# Fitting a nanobody to a helix and strand on THEP1

This site on the nucleoside-triphosphatase THEP1 from Thermoplasma acidophilum poses a mixed chemical problem. A helix exposes hydrophobic side chains beside lysine and histidine, while a nearby strand and the chain's tail add charges of both signs. A binder has to cover the greasy surface without stripping water from polar groups that it cannot pair.

Target sequence: MIPLAIKIGITGPVGSIKSEALQKIIDMLKNDNLNVQGVLVSKVTNNGKLTGYTIEDIESKRKAQFCFDNFVSRVKIDKLGVDTKILEEILIPSLQKARETADVIVIDEIGKLENTTKKVHAEIEETLKCGKPLIVTLHKRSRNPVLQEIKSLEGVRVFDITPINKNILPFKVMHVLKGEE

Starting nanobody: QVQLVESGGGLVQAGGSLRLSCAASGFTSRILVTGWYRQAPGKQRELVAAITTGGSTNYADFVKGRFTISRGNAKNTVYLQMNSLSVEDTAVYYCATMDLLNRRGGNELYWGQGTQVTVSS

Folding the sequences together gives this model.
């Protein structure tokens, strides 16, 4: 019997705290023999300075930098240019496969991705509407209208990661995902 | 709602052992996970170990193997057995819980008052 899909939002400050908590959750899910699929976005830094972003398919480990400090593009994340072809080539097939085969779908971070191209936006919207358990990460202070809509969706549970709770909150997320109460 | 009382702290020589207790009262049926944290002077409060009501545990890398978190028979008491203590373990130790409910801020921790552990060389 497939349980009703749970949508989980994980918010937190910019930086490694949210990523560490998310990775712990992913590891716990894999340890329970669940198929985790989706995409992870990571910063690229040089001497502590943000110079780009990578995107990684969680299942295949296919990874590419798609955001660069010297790339001219009308699409930007944190004032850095986005190579939309690279982004679409990884993100779109990853989410399409996740909707078909995942036990849990992860999008990290949805706020950086959803307003990049129309194709990416549509793909993310389809994934938000599918009937599978979903974990999205969000920037707590984003003014993105999609973030506000996600927080208002019925059935969404939002968890705020902090330095103090980052290692304990994953237990609560796992509890909610498993339907334990 | 839930009240937490730590006990078992004190002064101990390096290499020694202590057992901390965290007794919970109030709305305890909602507790999902209990953790032991510590805070040394000038440092951030950090997790030492956590245990769920189902018995799953998590340990910080620095204490794995020396400390054991466990639950008492009544399930409202959580213990931290600390062995092979060193001066670096000197801190105030706090018990904290996270409950099942997603109330306003529903991912917040509820804290006890703390118990001092001092390890002398």

All structures and outcomes here come from computational prediction, and none has been checked by experiment. Numbering is sequential along each chain and follows no antibody scheme. Residues above 121 are the target's, and the rest are the binder's unless stated otherwise.

At the start, framework residues Tyr37, Arg45 and Trp111 surround target Ile164. Val33 and Met98 rest on the helix, the CDR3 backbone hydrogen-bonds to target Lys172, and Asn107 reaches the strand. Each candidate is made from the best design so far, called the reference, and compared with it.

## The strand edge and helix face

L32Y+N107E is predicted to be neutral, so the reference stays. Tyr32 keeps leucine's contact with target His175 but trades Lys172 for Phe171. Glu107 preserves asparagine's hydrogen bond to the Asp160 backbone, although it brings a like charge close to that aspartate.

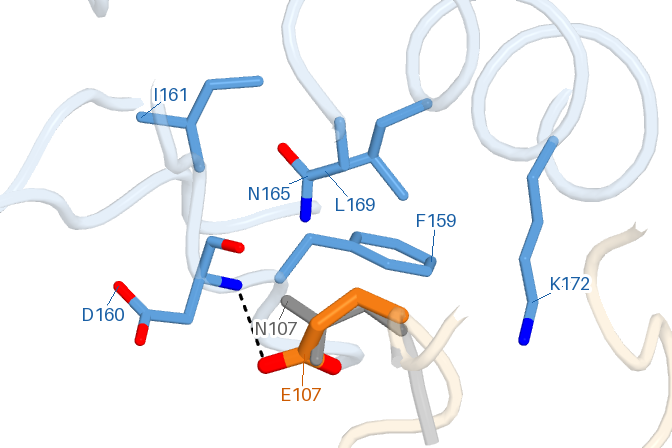
N107E, with the old side chain gray, the new one orange, and target residues including Phe159, Asp160 and Leu169 blue. Here and below, any dashes link polar atoms that lie close in one sampled model; some don't hold up in repeat predictions, and the text doesn't count them.

N107E alone ranks higher and becomes the reference. Glutamate keeps the contact with target Phe159 and the bond to the Asp160 backbone, while Asn102 gains a hydrogen bond to Arg157. The benefit may come from how the whole loop settles, and L32Y apparently cancels it in the previous candidate.

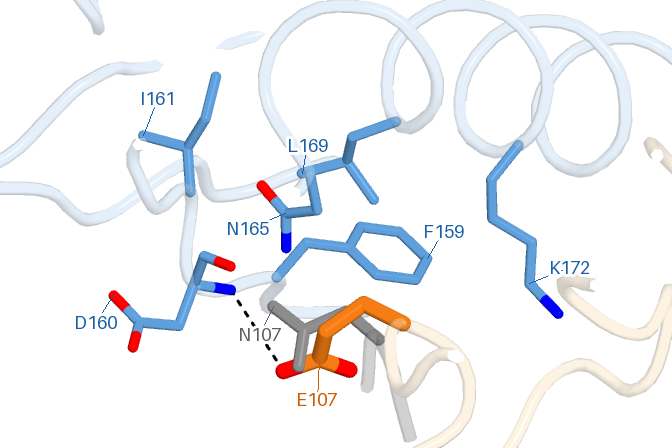
N107E beside target Phe159, Asp160 and Asn165.

L101D leaves predicted affinity about the same and is not kept. Either residue bonds to target Lys172 through its backbone, which plausibly explains why such different side chains are interchangeable here.

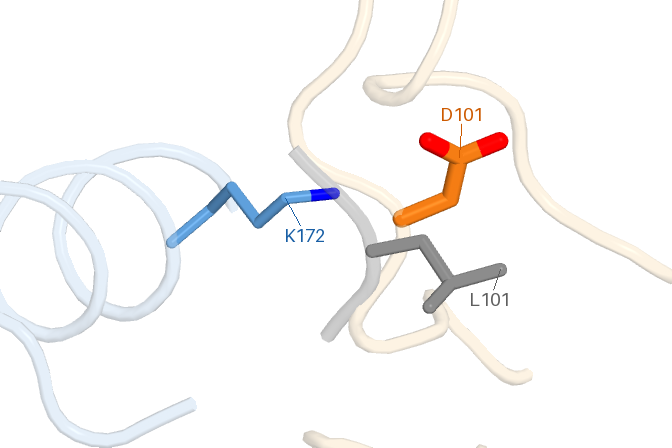
L101D beside target Lys172.

N58A also ranks level with the reference and is set aside. Alanine still touches target Phe171 but cannot make asparagine's hydrogen bond to the Asn167 backbone, suggesting that this bond contributes little.

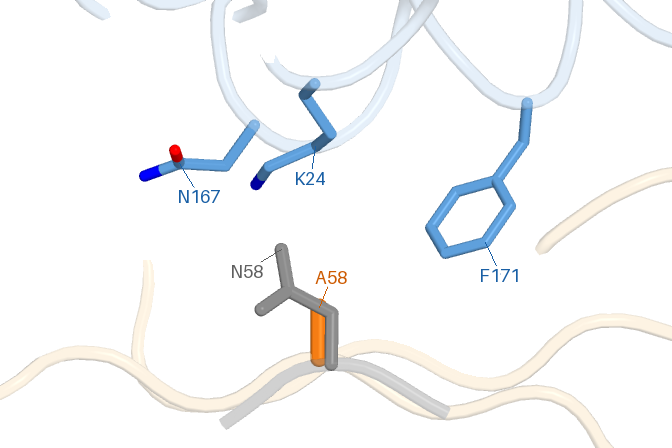
N58A with target Lys24, Asn167 and Phe171.

## CDR3 across the helix and strand

With L100D+E107F, predicted affinity falls steeply. Leu100 lies against target His175 and bonds to it through the backbone, whereas Asp100 only grazes Lys172. Phe107 leaves the strand for the helix, the pose shifts, and Tyr37 and Arg45 lose Ile164. Either mutation could be responsible, but new hydrophobic contacts evidently need not improve the overall fit.

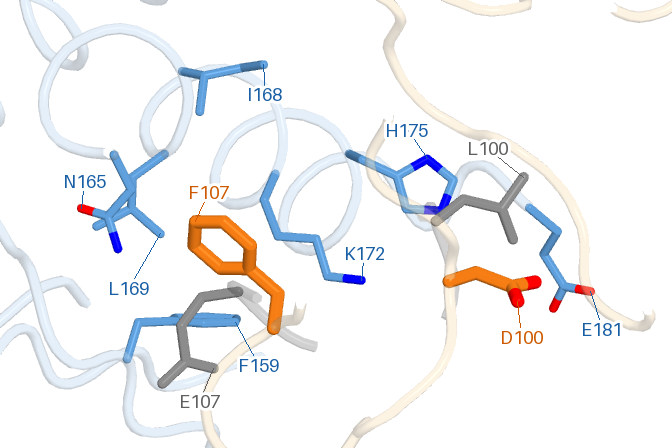
L100D+E107F with target Ile168, Leu169, Lys172 and His175.

M98L+L101D is predicted to be deleterious. Branched leucine keeps target Ile168 and Leu169 but lacks methionine's reach to Lys172, which also loses its backbone bond from position 101 and its salt bridge with Asp99. Since L101D alone is neutral, M98L is the likelier cause.

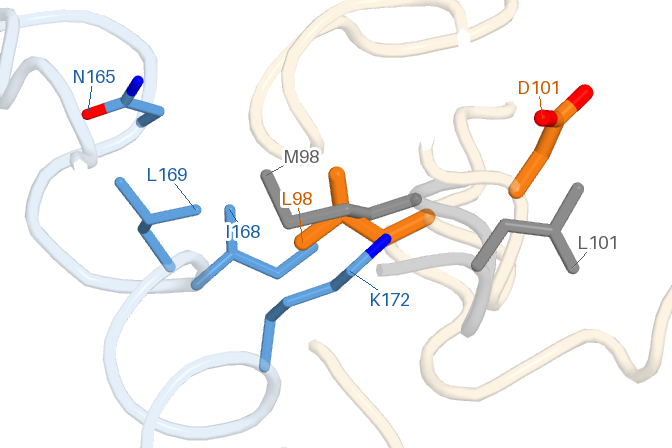
M98L+L101D with target Ile168, Leu169 and Lys172.

E107R ranks far lower. Arginine forms a salt bridge with target Asp160, but gives up the bond to that residue's backbone and the Phe159 contact. Elsewhere, Leu32 leaves the helix and Tyr37 no longer rests against Ile164. The attractive charge pair seems to come at the expense of the wider interface.

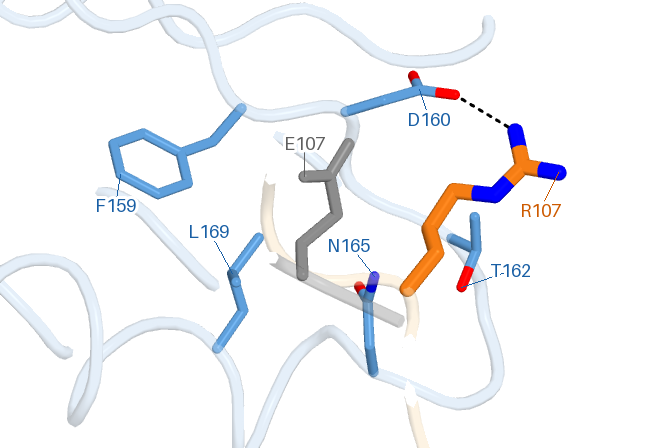
E107R near target Phe159, Asp160 and Thr162.

E107N+L109F is predicted to be strongly deleterious. In the reference, Leu109 fits against target Ile164, Asn165 and Ile168, but the candidate has no reliable pose from which to read contacts. Asn107 is compatible with the starting pose, so crowding by phenylalanine is a reasonable, unproven guess.

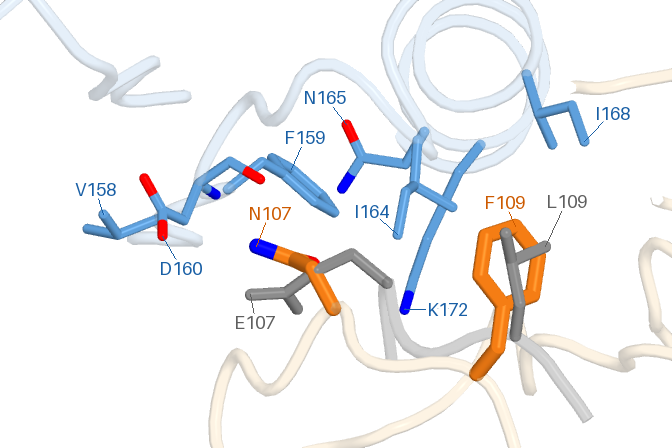
E107N+L109F with target Phe159, Asp160, Ile164 and Ile168.

T57I+N102E makes no appreciable difference to the ranking. Position 57 only brushes target Phe171 with either side chain. Glu102 replaces the hydrogen bond to Arg157 with a salt bridge and stays against Val176. The cost of taking water from the charges may offset their attraction.

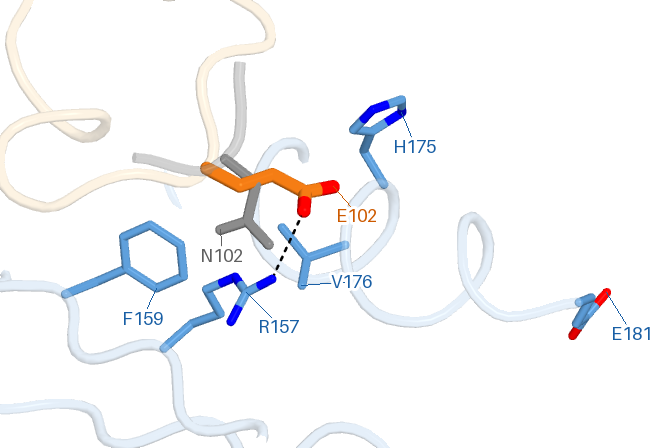
N102E beside target Arg157 and Val176.

Predicted affinity drops sharply for D99E+G106E. Glu106 gains salt bridges to target Arg157 and Lys172, while Glu99 loses aspartate's bridge to Lys172. Both keep their backbone bonds, but Val33 and Tyr37 lose helix contacts. Giving glycine a side chain may distort the loop, although neither mutation is tested alone.

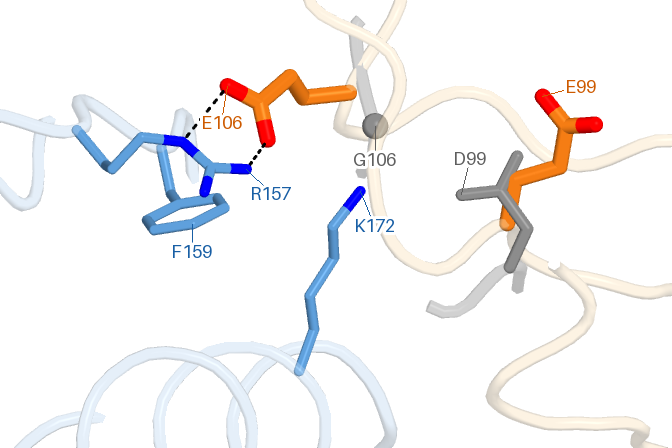
D99E+G106E with target Arg157, Phe159 and Lys172.

L101D+N102L is predicted to be neutral. Asp101 retains the backbone bond to target Lys172. Leu102 cannot hydrogen-bond to Arg157 through its side chain, but lies along Arg157, Val176 and Glu180, so surface contact may substitute for the polar bond.

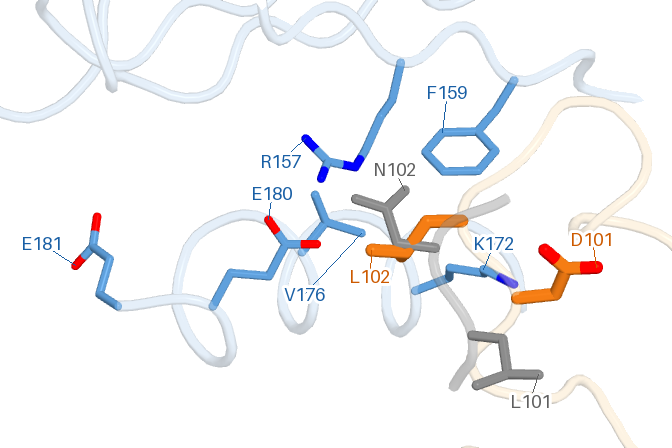
L101D+N102L with target Arg157, Lys172, Val176 and Glu180.

L100S ranks about the same as the reference, which still carries only N107E. Serine largely gives up leucine's hold on target His175. New contacts may compensate, as Arg30 pairs with Glu181 and Glu108 meets Phe159 and Leu169.

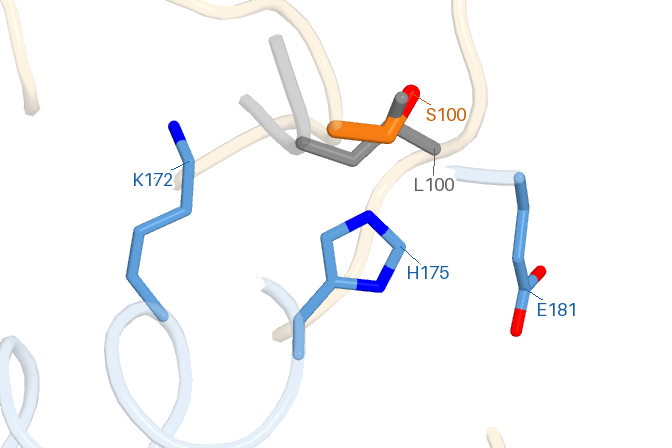
L100S near target Lys172, His175 and Glu181.

## CDR1 and CDR2 along the helix

A50R+G106E ranks much lower. Ala50 sits against target Ile168 and Gly106 bonds to Lys172 through its backbone. With both small residues replaced by long, charged ones, the binder cannot be placed with confidence. Crowding is plausible, but there are no trustworthy contacts to show it.

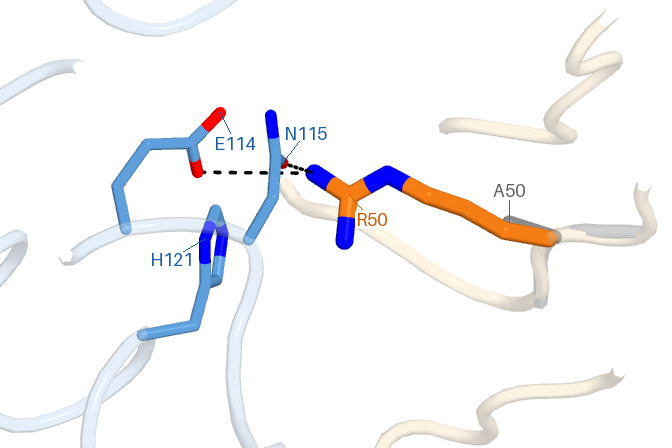
A50R, with the old binder laid onto the new pose and target Glu114, Asn115 and His121 drawn.

L32Y+E107D brings a large fall in predicted affinity. Tyr32 again trades target Lys172 for Phe171, and the shorter Asp107 keeps the Asp160 backbone bond but loses Phe159. Framework contacts with Ile164 and Ile168 also thin out. Tyrosine is already suspect from the first candidate, though its share of this loss is unknown.

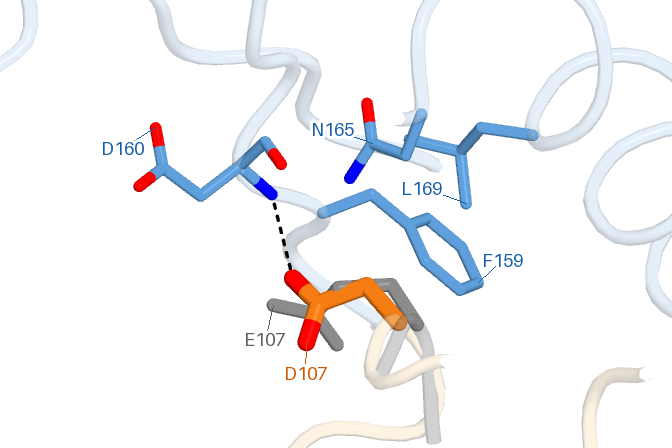
E107D beside target Phe159 and Asp160.

N58A+N102G is predicted to be strongly deleterious. Ala58 keeps only target Phe171, Gly102 lets go of Arg157 and Val176, and framework contacts are lost too. Because N58A alone is neutral, suspicion falls on glycine or the combination. Glutamate and leucine are tolerated at 102, so a side chain may be needed there to touch the target or restrain the loop.

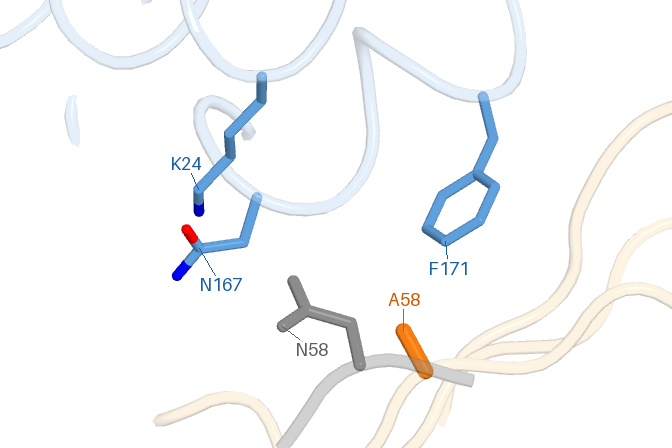
N58A near target Lys24, Asn167 and Phe171.

With I31N+N58E, predicted affinity rises, and both mutations join N107E in the reference. Ile31 has no stable partner, whereas Asn31 touches target His175 and bonds to the Glu181 backbone. Glu58 keeps Phe171, hydrogen-bonds to Asn167 and forms a salt bridge with target Lys24. Glu107 also pairs with Arg157, while Leu32 leaves the helix and Asp99 loses its salt bridge. The new polar contacts at the rim probably outweigh these losses, but neither mutation can take sole credit.

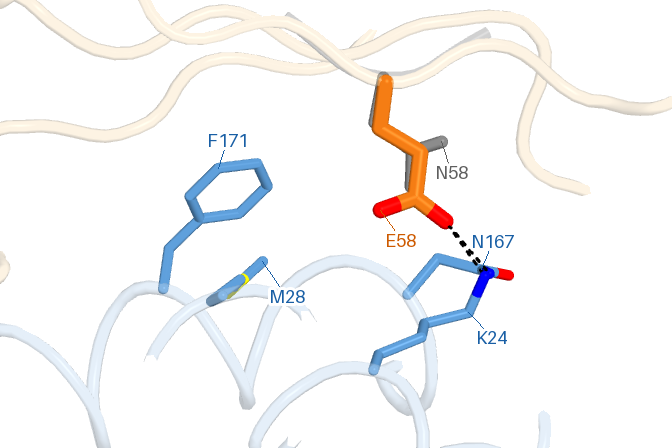
N58E with target Lys24, Met28, Asn167 and Phe171.

## CDR3 around target Lys172

D99Q is predicted to be neutral and is not carried forward. Glutamine loses the backbone bond to target Lys172, while Leu100 gains one to His175. Asp99 has no salt bridge in this reference, which may be why its charge is dispensable.

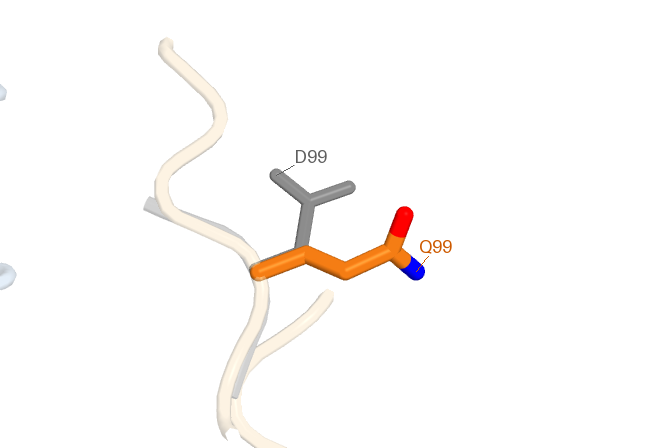
D99Q, with no target residue close enough to be drawn.

G106D+L109V ranks far below the reference. Asp106 loses glycine's backbone bond to target Lys172. The shorter Val109 loses Ile164 and only skims Ile168, and Tyr37 loses its packing against both. Either a strained loop or an underfilled hydrophobic patch could account for the result.

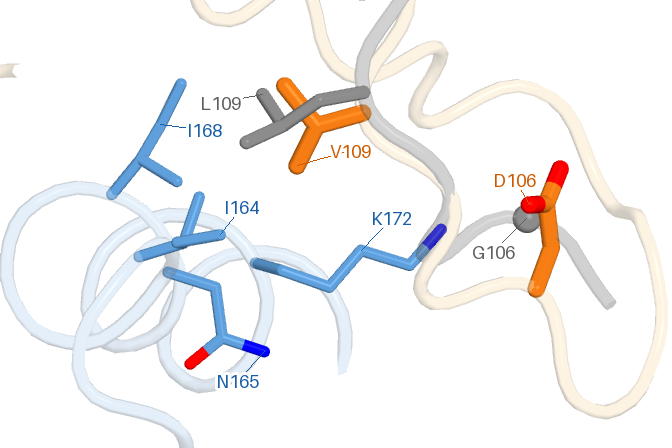
G106D+L109V with target Ile164, Asn165, Ile168 and Lys172.

L101D+E107D is predicted to be slightly beneficial and becomes the reference. Asp101 hydrogen-bonds to target His175 in place of leucine's contacts with Lys172 and Glu181, and the backbones of Leu100 and Asn102 take up Lys172. Asp107 loses the Arg157 salt bridge and makes only faint contact. Neither mutation helps in earlier candidates, so the small gain may depend on their pairing or on the I31N+N58E background.

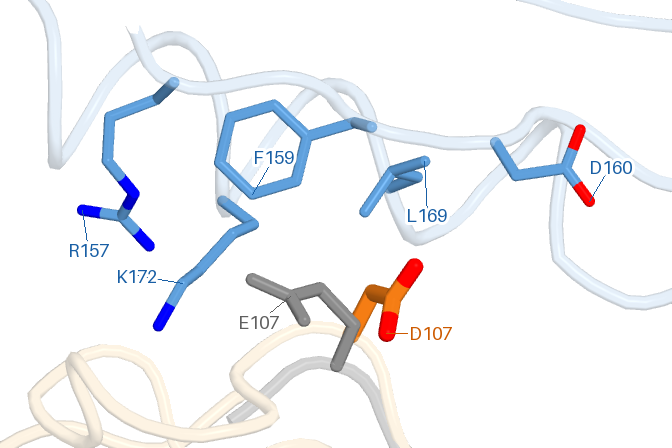
E107D with target Arg157, Phe159, Asp160 and Leu169.

## The whole interface

The best design carries I31N+N58E+L101D+N107D. It ranks far above the starting nanobody, and its interface is predicted with confidence.

Final sequence: QVQLVESGGGLVQAGGSLRLSCAASGFTSRNLVTGWYRQAPGKQRELVAAITTGGSTEYADFVKGRFTISRGNAKNTVYLQMNSLSVEDTAVYYCATMDLDNRRGGDELYWGQGTQVTVSS

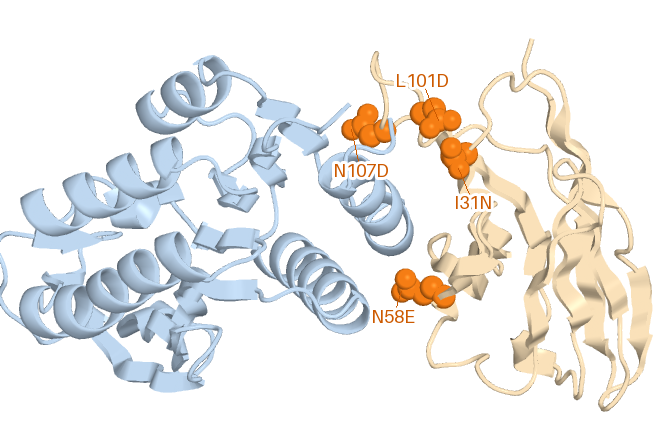
The final complex, with the target pale blue, the binder pale orange and side chains that differ from the start as orange spheres.

The predictions favor an undisturbed hydrophobic center. Binder Tyr37, Arg45 and Trp111 cover target Ile164, while Val33, Leu47, Thr52 and a long, flexible Met98 cover the helix face formed by Ile168, Leu169 and Phe171. Large losses repeatedly coincide with weaker framework contact here, even when the mutations lie elsewhere.

Around that center, they favor CDR3 backbone hydrogen bonds to target Lys172 and polar side chains at the rim: Asn31 and Asp101 near target His175, and Glu58 opposite target Lys24. An acid at 107 appears in every improved design, though the preferred length seems to depend on its neighbors. Position 102 accepts polar, acidic or aliphatic side chains, but fares poorly with glycine in the one pairing tried.

The predictions argue against arginine at 107 and, less directly, against tyrosine at 32, leucine at 98 and phenylalanine at 107. They also favor keeping Ala50 and Gly106 small and retaining leucine at 109, although that evidence comes only from paired mutations. Above all, they disfavor gaining a salt bridge at the cost of the binder's fit over target Ile164 and Ile168.